Q: The target is the PINc nucleotide binding protein from Thermogladius calderae: MLPSYRFDFYTTSICVGEVKDQENREALLKAVDLGLVKVVEPGSEYLRKATDAARIVGELSKVSEADLSVIALALKLSQETRVVVLTDDYSVQNVLYQLGIGFKPVRTSGIKSAFKYREYCPTCGYVPGRPGEKVCPVCGSPIVRVRVS

The starting minibinder is: KKKKKKKEEEEEEFIEELIDLAIEIAQEFKDLFEKLGIFFGGNFFMNGEITLPNGITVNLLFYYSKKGKGKFIFVIYFKLTEEERRRRRRLLQ

The predicted pose of the binder on its target:
């Protein structure tokens, strides 16, 4: 028996909000209105859990809000389905490991052991509070990561 | 019980085979999904329902991030129906 495929297009409110070009945004919203693209949400509980996991393992500065929304959706799905996440991004893999979600690499070897990091500004001691925060908002120095386990 | 433990190991191996097959199929669509993600300006999802050659259906959620050099996240998810689980158990006996 040959495989068969059926594809639907999905997005999240976060991803819609990242479309800056007015024409593209209007086209996306029209596609949503017509049912060609479906908006799905992970929910605030799962987004919070994914964000907390990224903070605990010191990957918060390395992942975007959109990355976390996908991780949160995977976590939500894992409550009722078997889930495996494919990614070559080590920071995403670390977060998935912390959450107990199965993952595999696509092109590279995955992590063998999860490492934990401490994220901070070496100049003033600021600790990142938002996803993707690579520059200290207090003093402008780069946020650094130091392995702690 | 020894017989139950062996069945659990065989079921897990079967699930891993399903995942490996789904991965192979997802990789065939990687270039298409990347082009769609670029067309929509990045940070785009696409969900697929894939019926494998053995008749089992798995779902694939593709995510493309524009950040950096481009990042792919594939979420493979599925739930075996009770009929599919019973059929698999009979074949193992």
């Amino acid at each position: 028996m040959l495989p068969s495929y059926r594809f639907d297009f999905y997005t999240t409110s976060i991803c819609v909000g990242e479309v800056k070009d007015q024409e593209n945004r209007e086209a996306l919203l029209k596609a949503v209105d017509l049912g060609l693209v479906k908006v799905v949400e992970p929910g605030s509980e799962y987004l919070r859990k994914a964000t907390d996991a990224a903070r605990i393992v010191g990957e918060l500065s390395k992942v975007s809000e959109a990355d976390l929304s996908v991780i949160a959706l995977a976590l939500k799905l894992s409550q009722e389905t078997r889930v495996v996440v494919l990614t070559d991004d080590y920071s995403v893999q670390n977060v998935l490991y912390q959450l107990g979600i199965g993952f595999k690499p696509v092109r590279t070897s995955g992590i063998k052991s999860a490492f934990k990091y401490r994220e901070y500004c070496p100049t003033c001691g600021y600790v990142p509070g938002r996803p993707g925060e690579k520059v200290c908002p207090v003093c402008g120095s780069p946020i650094v990561r130091v392995r702690v386990s | 019980k020894k017989k139950k433990k062996k069945k659990e190991e065989e079921e897990e191996e079967f699930i891993e085979e399903l995942i490996d097959l789904a991965i192979e199929i997802a990789q065939e669509f990687k270039d298409l999904f990347e082009k769609l993600g670029i067309f929509f300006g990045g940070n785009f999802f696409m969900n697929g329902e894939i019926t494998l050659p053995n008749g089992i259906t798995v779902n694939l959620l593709f995510y493309y991030s524009k950040k950096g050099k481009g990042k792919f996240i594939f979420v493979i998810y599925f739930k075996l129906t009770e009929e599919e689980r019973r059929r698999r158990r009979r074949l193992l006996q």

A: Every structure and binding effect here is computed, not measured.

Q: What does T51Y/F78P do? Binder Thr51 and Phe78 form backbone hydrogen bonds with target Ser4 and Arg82, respectively, and Phe78 also rests against Arg82.

A: Predicted affinity falls sharply, and no reliable pose emerges. Proline lacks a backbone NH and probably disrupts strand pairing, though Tyr51 may contribute.

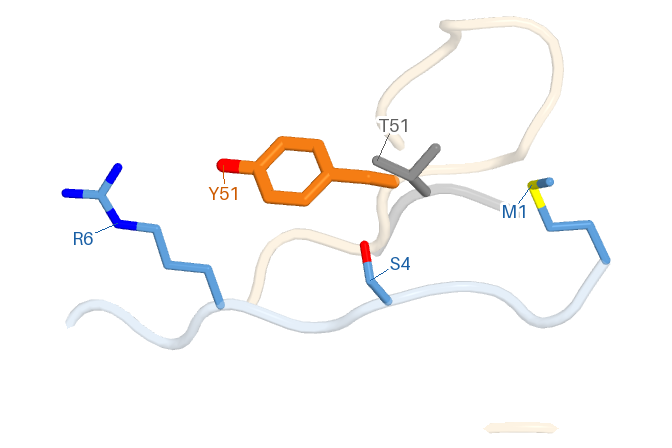
T51Y near target Met1, Ser4 and Arg6, with the old side chain gray, the new one orange and target residues blue. Dashes in these pictures mark polar contacts in a single prediction; the text counts only contacts that most of the models share.

Q: And E28L/F33L, in the binder's helix? Glu28 has no lasting target contact, while Phe33 touches target Phe7.

A: This candidate is predicted to bind worse. Neither leucine holds a contact, and binder Phe29 loses target Tyr5, despite gains elsewhere. The aromatic cluster may need Phe33's ring, but neither edit is isolated.

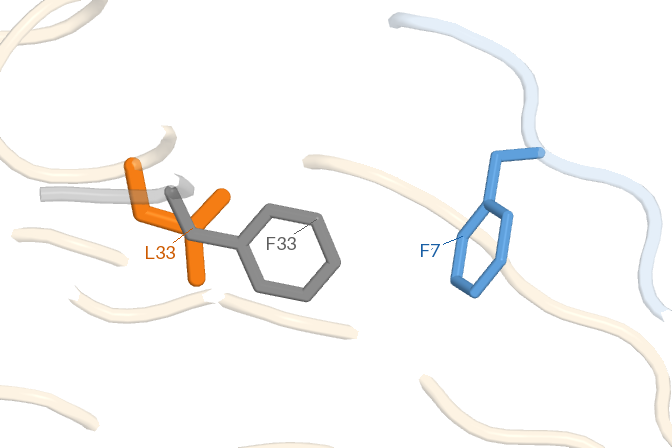
F33L beside target Phe7.

Q: What about I23Q/Y77V? Binder Ile23 meets target Leu86 and Lys104, and binder Tyr77 covers target Leu77, Thr81 and Val83.

A: The pair is predicted to destabilize the complex greatly, leaving its arrangement uncertain. Polar glutamine and small valine could each weaken hydrophobic packing.

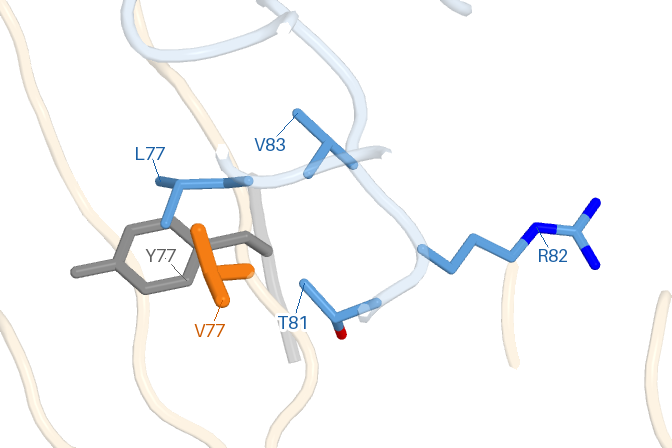
Y77V with target Leu77, Thr81, Arg82 and Val83.

Q: Binder Lys71 forms salt bridges with target Asp67 and Asp89. What happens with K71M?

A: Computed binding goes down steeply, with no trustworthy placement. Methionine is similarly long but neutral, so the positive charge likely matters between these aspartates.

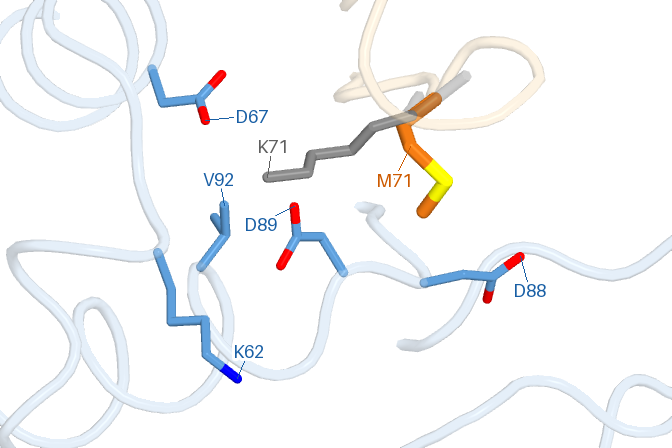
K71M near target Asp67, Asp88 and Asp89.

Q: K71Y/V75M changes that lysine along with binder Val75, which touches target Ala74 and Val85. How does it fare?

A: Predicted affinity falls, and the pose is unresolved. Losing the charge again is a plausible cause, and Met75 adds an unknown effect.

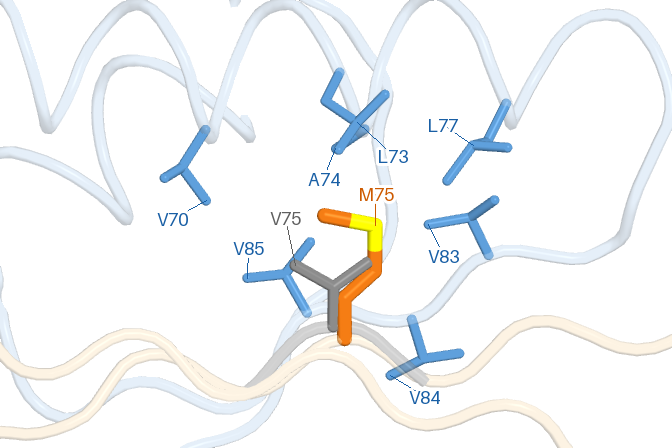
V75M among target Ala74, Leu77 and Val85.

Q: And E12Y/I50L? Binder Glu12 makes a salt bridge with target Arg82, and binder Ile50 lies against target Tyr5.

A: It is predicted to bind worse, without a dependable structure. Tyrosine cannot form that salt bridge, and leucine favors strands less than isoleucine; either could matter.

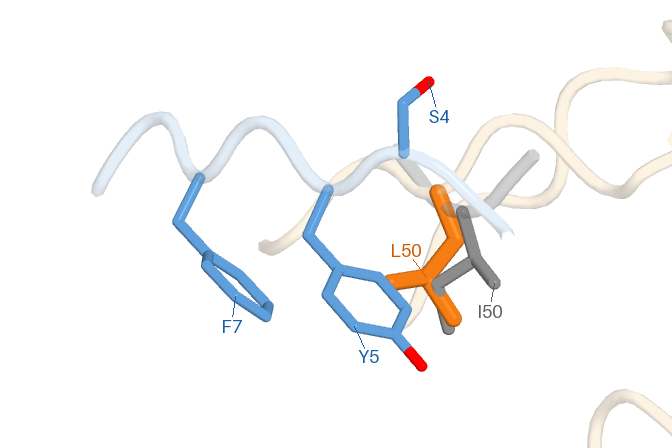
I50L near target Ser4, Tyr5 and Phe7.

Q: What does Y77W do where the binder's tyrosine covers target Leu77, Thr81 and Val83?

A: Computed binding goes down. Tryptophan reaches the same residues, but binder Leu61 loses target Leu73, so the larger ring may disturb neighboring packing.

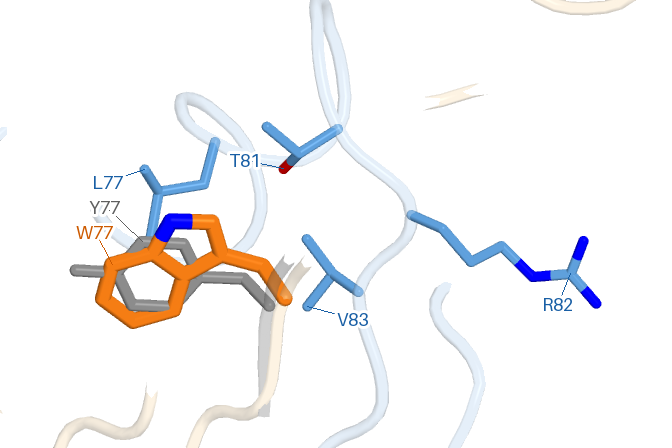
Y77W with target Leu77, Thr81 and Val83.

Q: How about F78V, at the binder phenylalanine that pairs with and leans on target Arg82?

A: It is predicted to destabilize the complex. Valine only grazes target Thr81 and Arg82, and the backbone bond disappears. The ring probably helps hold this strand end down.

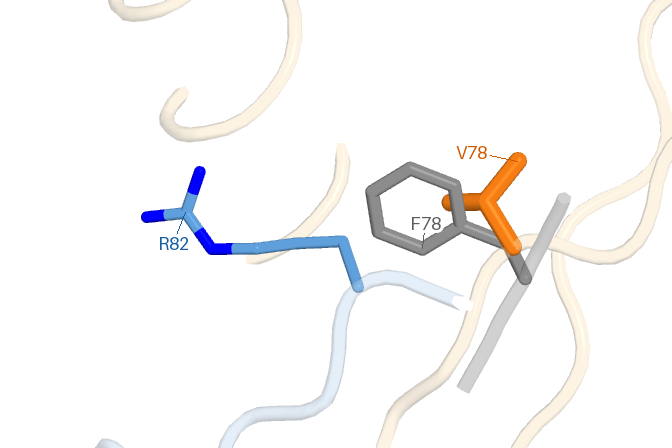
F78V beside target Arg82.

Q: Binder Phe45 bonds to target Tyr10 through the backbone and contacts Tyr10, Thr11, Thr12, Cys15, Val70 and Leu73. What follows from F45L?

A: Predicted affinity rises, making this the running best. Leucine keeps the backbone bond but touches only Tyr10 and Thr11, while binder Gln27, Tyr63 and Phe72 gain target Val106, Cys15 and Asp88, respectively. Perhaps the ring crowds this site, and a smaller side chain lets the binder settle.

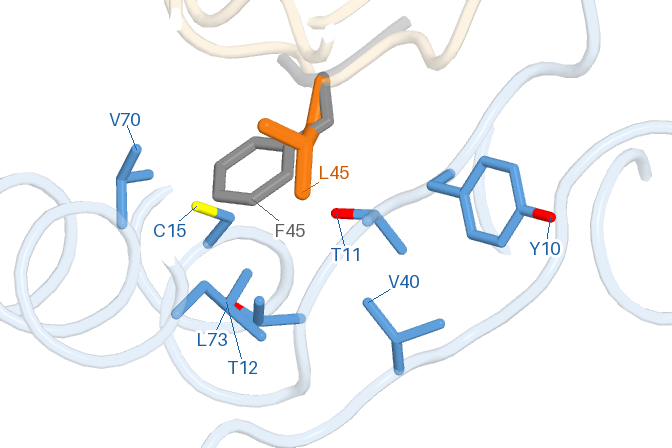
F45L among target Tyr10, Thr11, Thr12, Cys15, Val70 and Leu73.

Q: With Leu45 in place, what about N43A/K67F? Binder Asn43 hydrogen-bonds to target Glu18, which binder Lys67 just brushes.

A: The candidate is predicted to bind worse. Alanine trades the hydrogen bond for contact with target Cys15, and phenylalanine merely skims target Glu18 and Lys20. Exposing a hydrophobic ring there may be costly, but the effects are not separated.

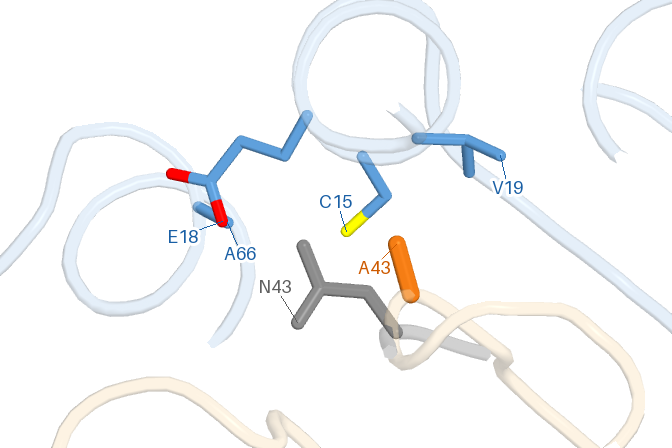
N43A near target Cys15, Glu18 and Ala66.

Q: And L45M, where the binder's leucine sits on target Tyr10 and Thr11?

A: Computed binding stays about level, so Leu45 remains. Methionine keeps those contacts and the backbone bond, and adds target Thr12. The site seems to accept either nonaromatic hydrophobic side chain.

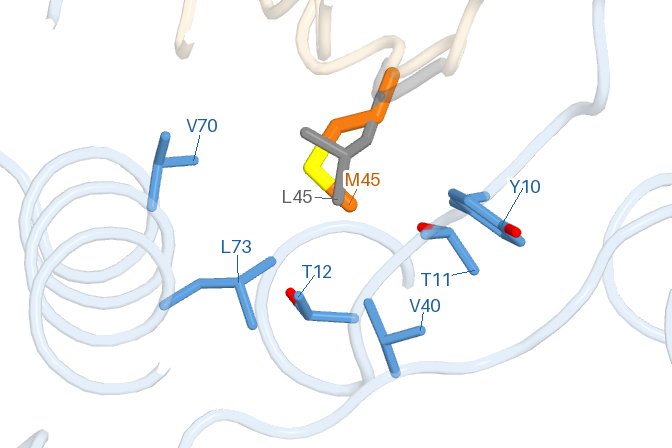
L45M with target Tyr10, Thr11 and Thr12.

Q: Binder Glu49 has a backbone hydrogen bond with target Arg6. What does E49A change?

A: Predicted affinity is essentially unchanged, and Glu49 stays. Alanine makes the same bond, suggesting that the backbone does the work here.

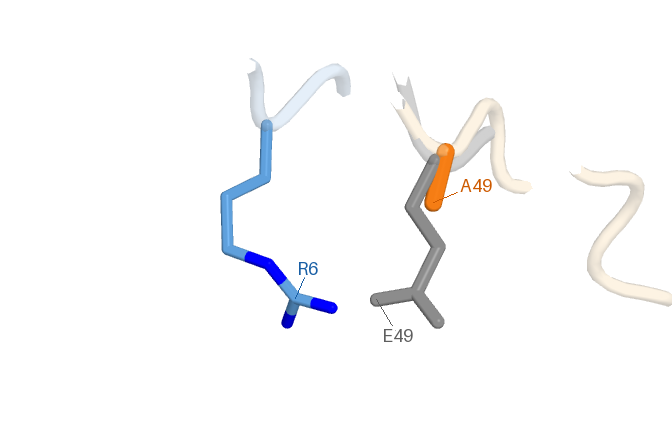
E49A beside target Arg6.

Q: What of T51I/F72I? Binder Thr51 pairs with target Ser4; binder Phe72 bonds through its backbone to target Thr87 and touches Asp88 and Val106.

A: Together they are predicted to stabilize the complex, and both enter the running best. The backbone bonds persist, though Ile72 gives up the ring's packing. Binder Gln27, Tyr63 and Lys71 gain hydrogen bonds to the target backbone at Val106, Asp67 and Lys62, respectively. Isoleucine suits strands and may improve their seating, but neither edit can be credited alone.

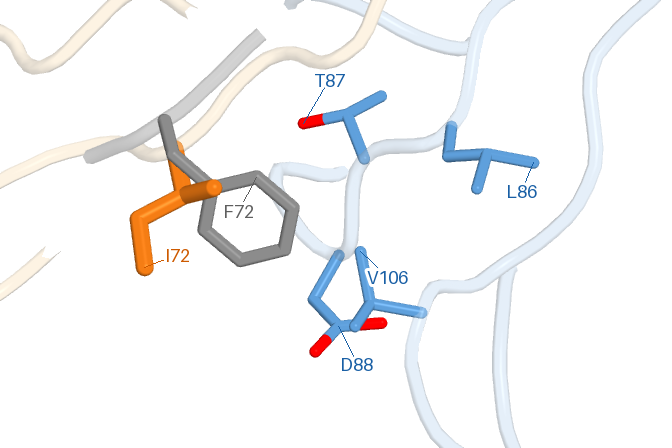
F72I near target Thr87, Asp88 and Val106.

Q: How does I50L do by itself on that design, with binder Ile50 against target Tyr5?

A: Computed binding goes down. Leucine makes only glancing contact with target Pro3, Ser4 and Tyr5, and binder Ile25 also loses Tyr5. Isoleucine's branching near the backbone probably fits better, which could also help explain E12Y/I50L.

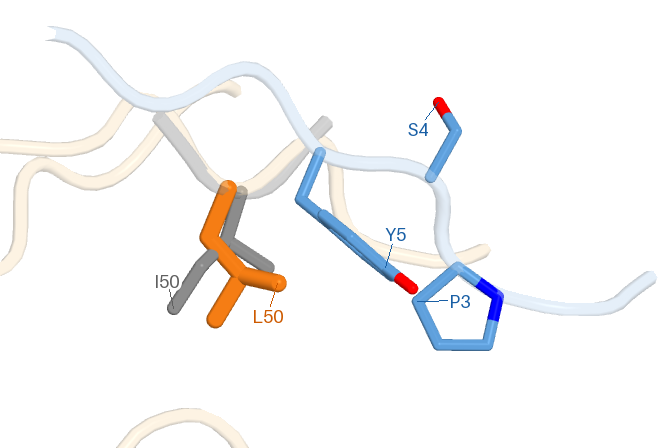
I50L with target Pro3, Ser4 and Tyr5.

Q: And Y77K/F78V? Binder Tyr77 now touches target Leu77 and Thr81, and binder Phe78 still engages target Arg82.

A: This is predicted to bind far worse, and no convincing pose is found. F78V is already unfavorable alone, and placing a charge by target Leu77 probably compounds it.

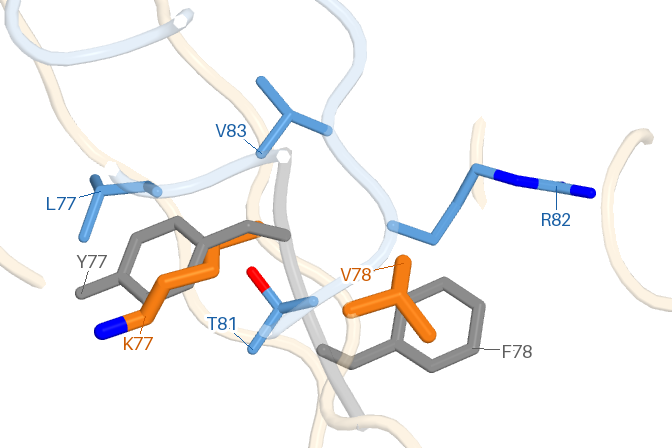
Y77K/F78V with target Leu77, Thr81, Arg82 and Val83.

Q: What about N43P/V75I? Binder Asn43 hydrogen-bonds to target Glu18, and binder Val75 meets target Ala74 and Val85.

A: Predicted affinity rises, and the running best takes both edits. Proline nestles against target Cys15, Glu18 and Ala66, so the hydrogen bond appears dispensable. Ile75 keeps Ala74 but not Val85. Proline may stiffen the loop while adding packing, although its share of the gain is unknown.

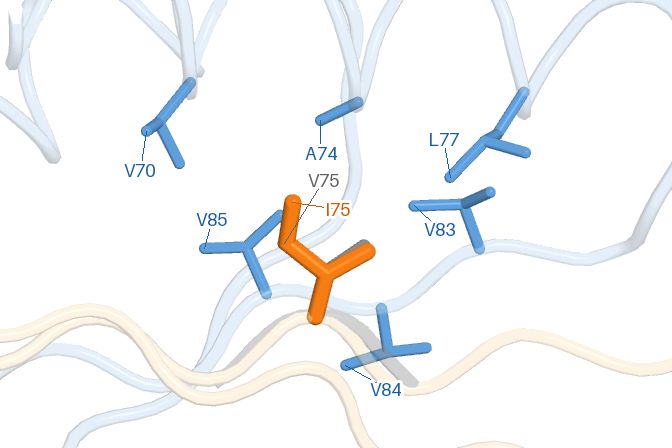
V75I near target Val70, Ala74 and Val85.

Q: What happens with I15D/L45F? Binder Ile15 lightly touches target Arg82, and binder Leu45 sits on target Tyr10 and Thr11.

A: Computed binding goes down sharply. Asp15 gains a salt bridge with Arg82 and Phe45 recovers its wider contacts, yet binder Tyr63 loses packing on target Asp67, and binder Lys71 loses its bond to target Lys62. Crowding by the ring may return, and aspartate may weaken the binder's helix.

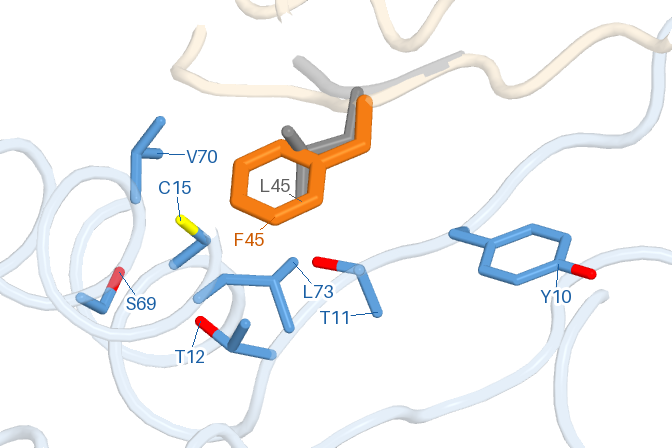
L45F among target Tyr10, Thr11, Thr12, Cys15, Val70 and Leu73.

Q: Which design is best overall?

A: The one carrying N43P/F45L/T51I/F72I/V75I, which is predicted to bind far better than the start, with a confidently modelled interface: KKKKKKKEEEEEEFIEELIDLAIEIAQEFKDLFEKLGIFFGGPFLMNGEIILPNGITVNLLFYYSKKGKGKIIFIIYFKLTEEERRRRRRLLQ

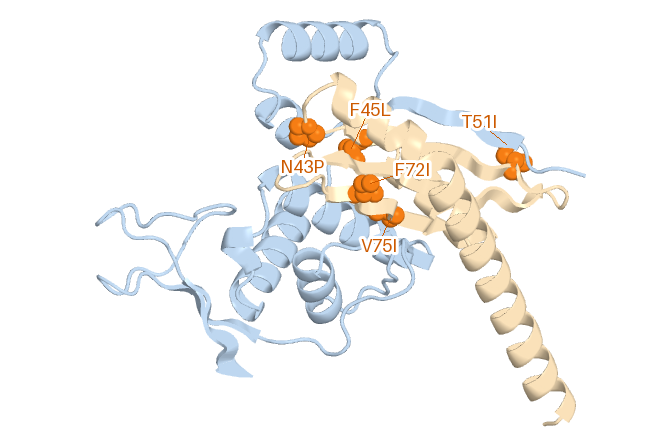
The final complex, with the target pale blue, the binder pale orange and side chains that differ from the start as orange spheres.

Q: What does this target want from a binder?

A: The predictions favor backbone pairing along two target strands: binder positions 45, 47, 49 and 51 with target Tyr10, Asp8, Arg6 and Ser4, and binder positions 74, 76 and 78 with target Leu86, Val84 and Arg82.

On the binder, they favor a positive Lys71 between target Asp67 and Asp89, leucine or methionine at 45, isoleucine at 50 against target Tyr5, tyrosine at 77 and phenylalanine at 78. Position 49 tolerates alanine. Support for Pro43, Ile51, Ile72 and Ile75, and for keeping hydrophobic Ile23 and Phe33, comes only from paired edits.

They argue against neutralizing position 71, a ring at 45, leucine at 50, tryptophan at 77, and valine or probably proline at 78. Extra contacts from one side chain do not guarantee higher predicted affinity; the fit of the surrounding interface appears to matter more.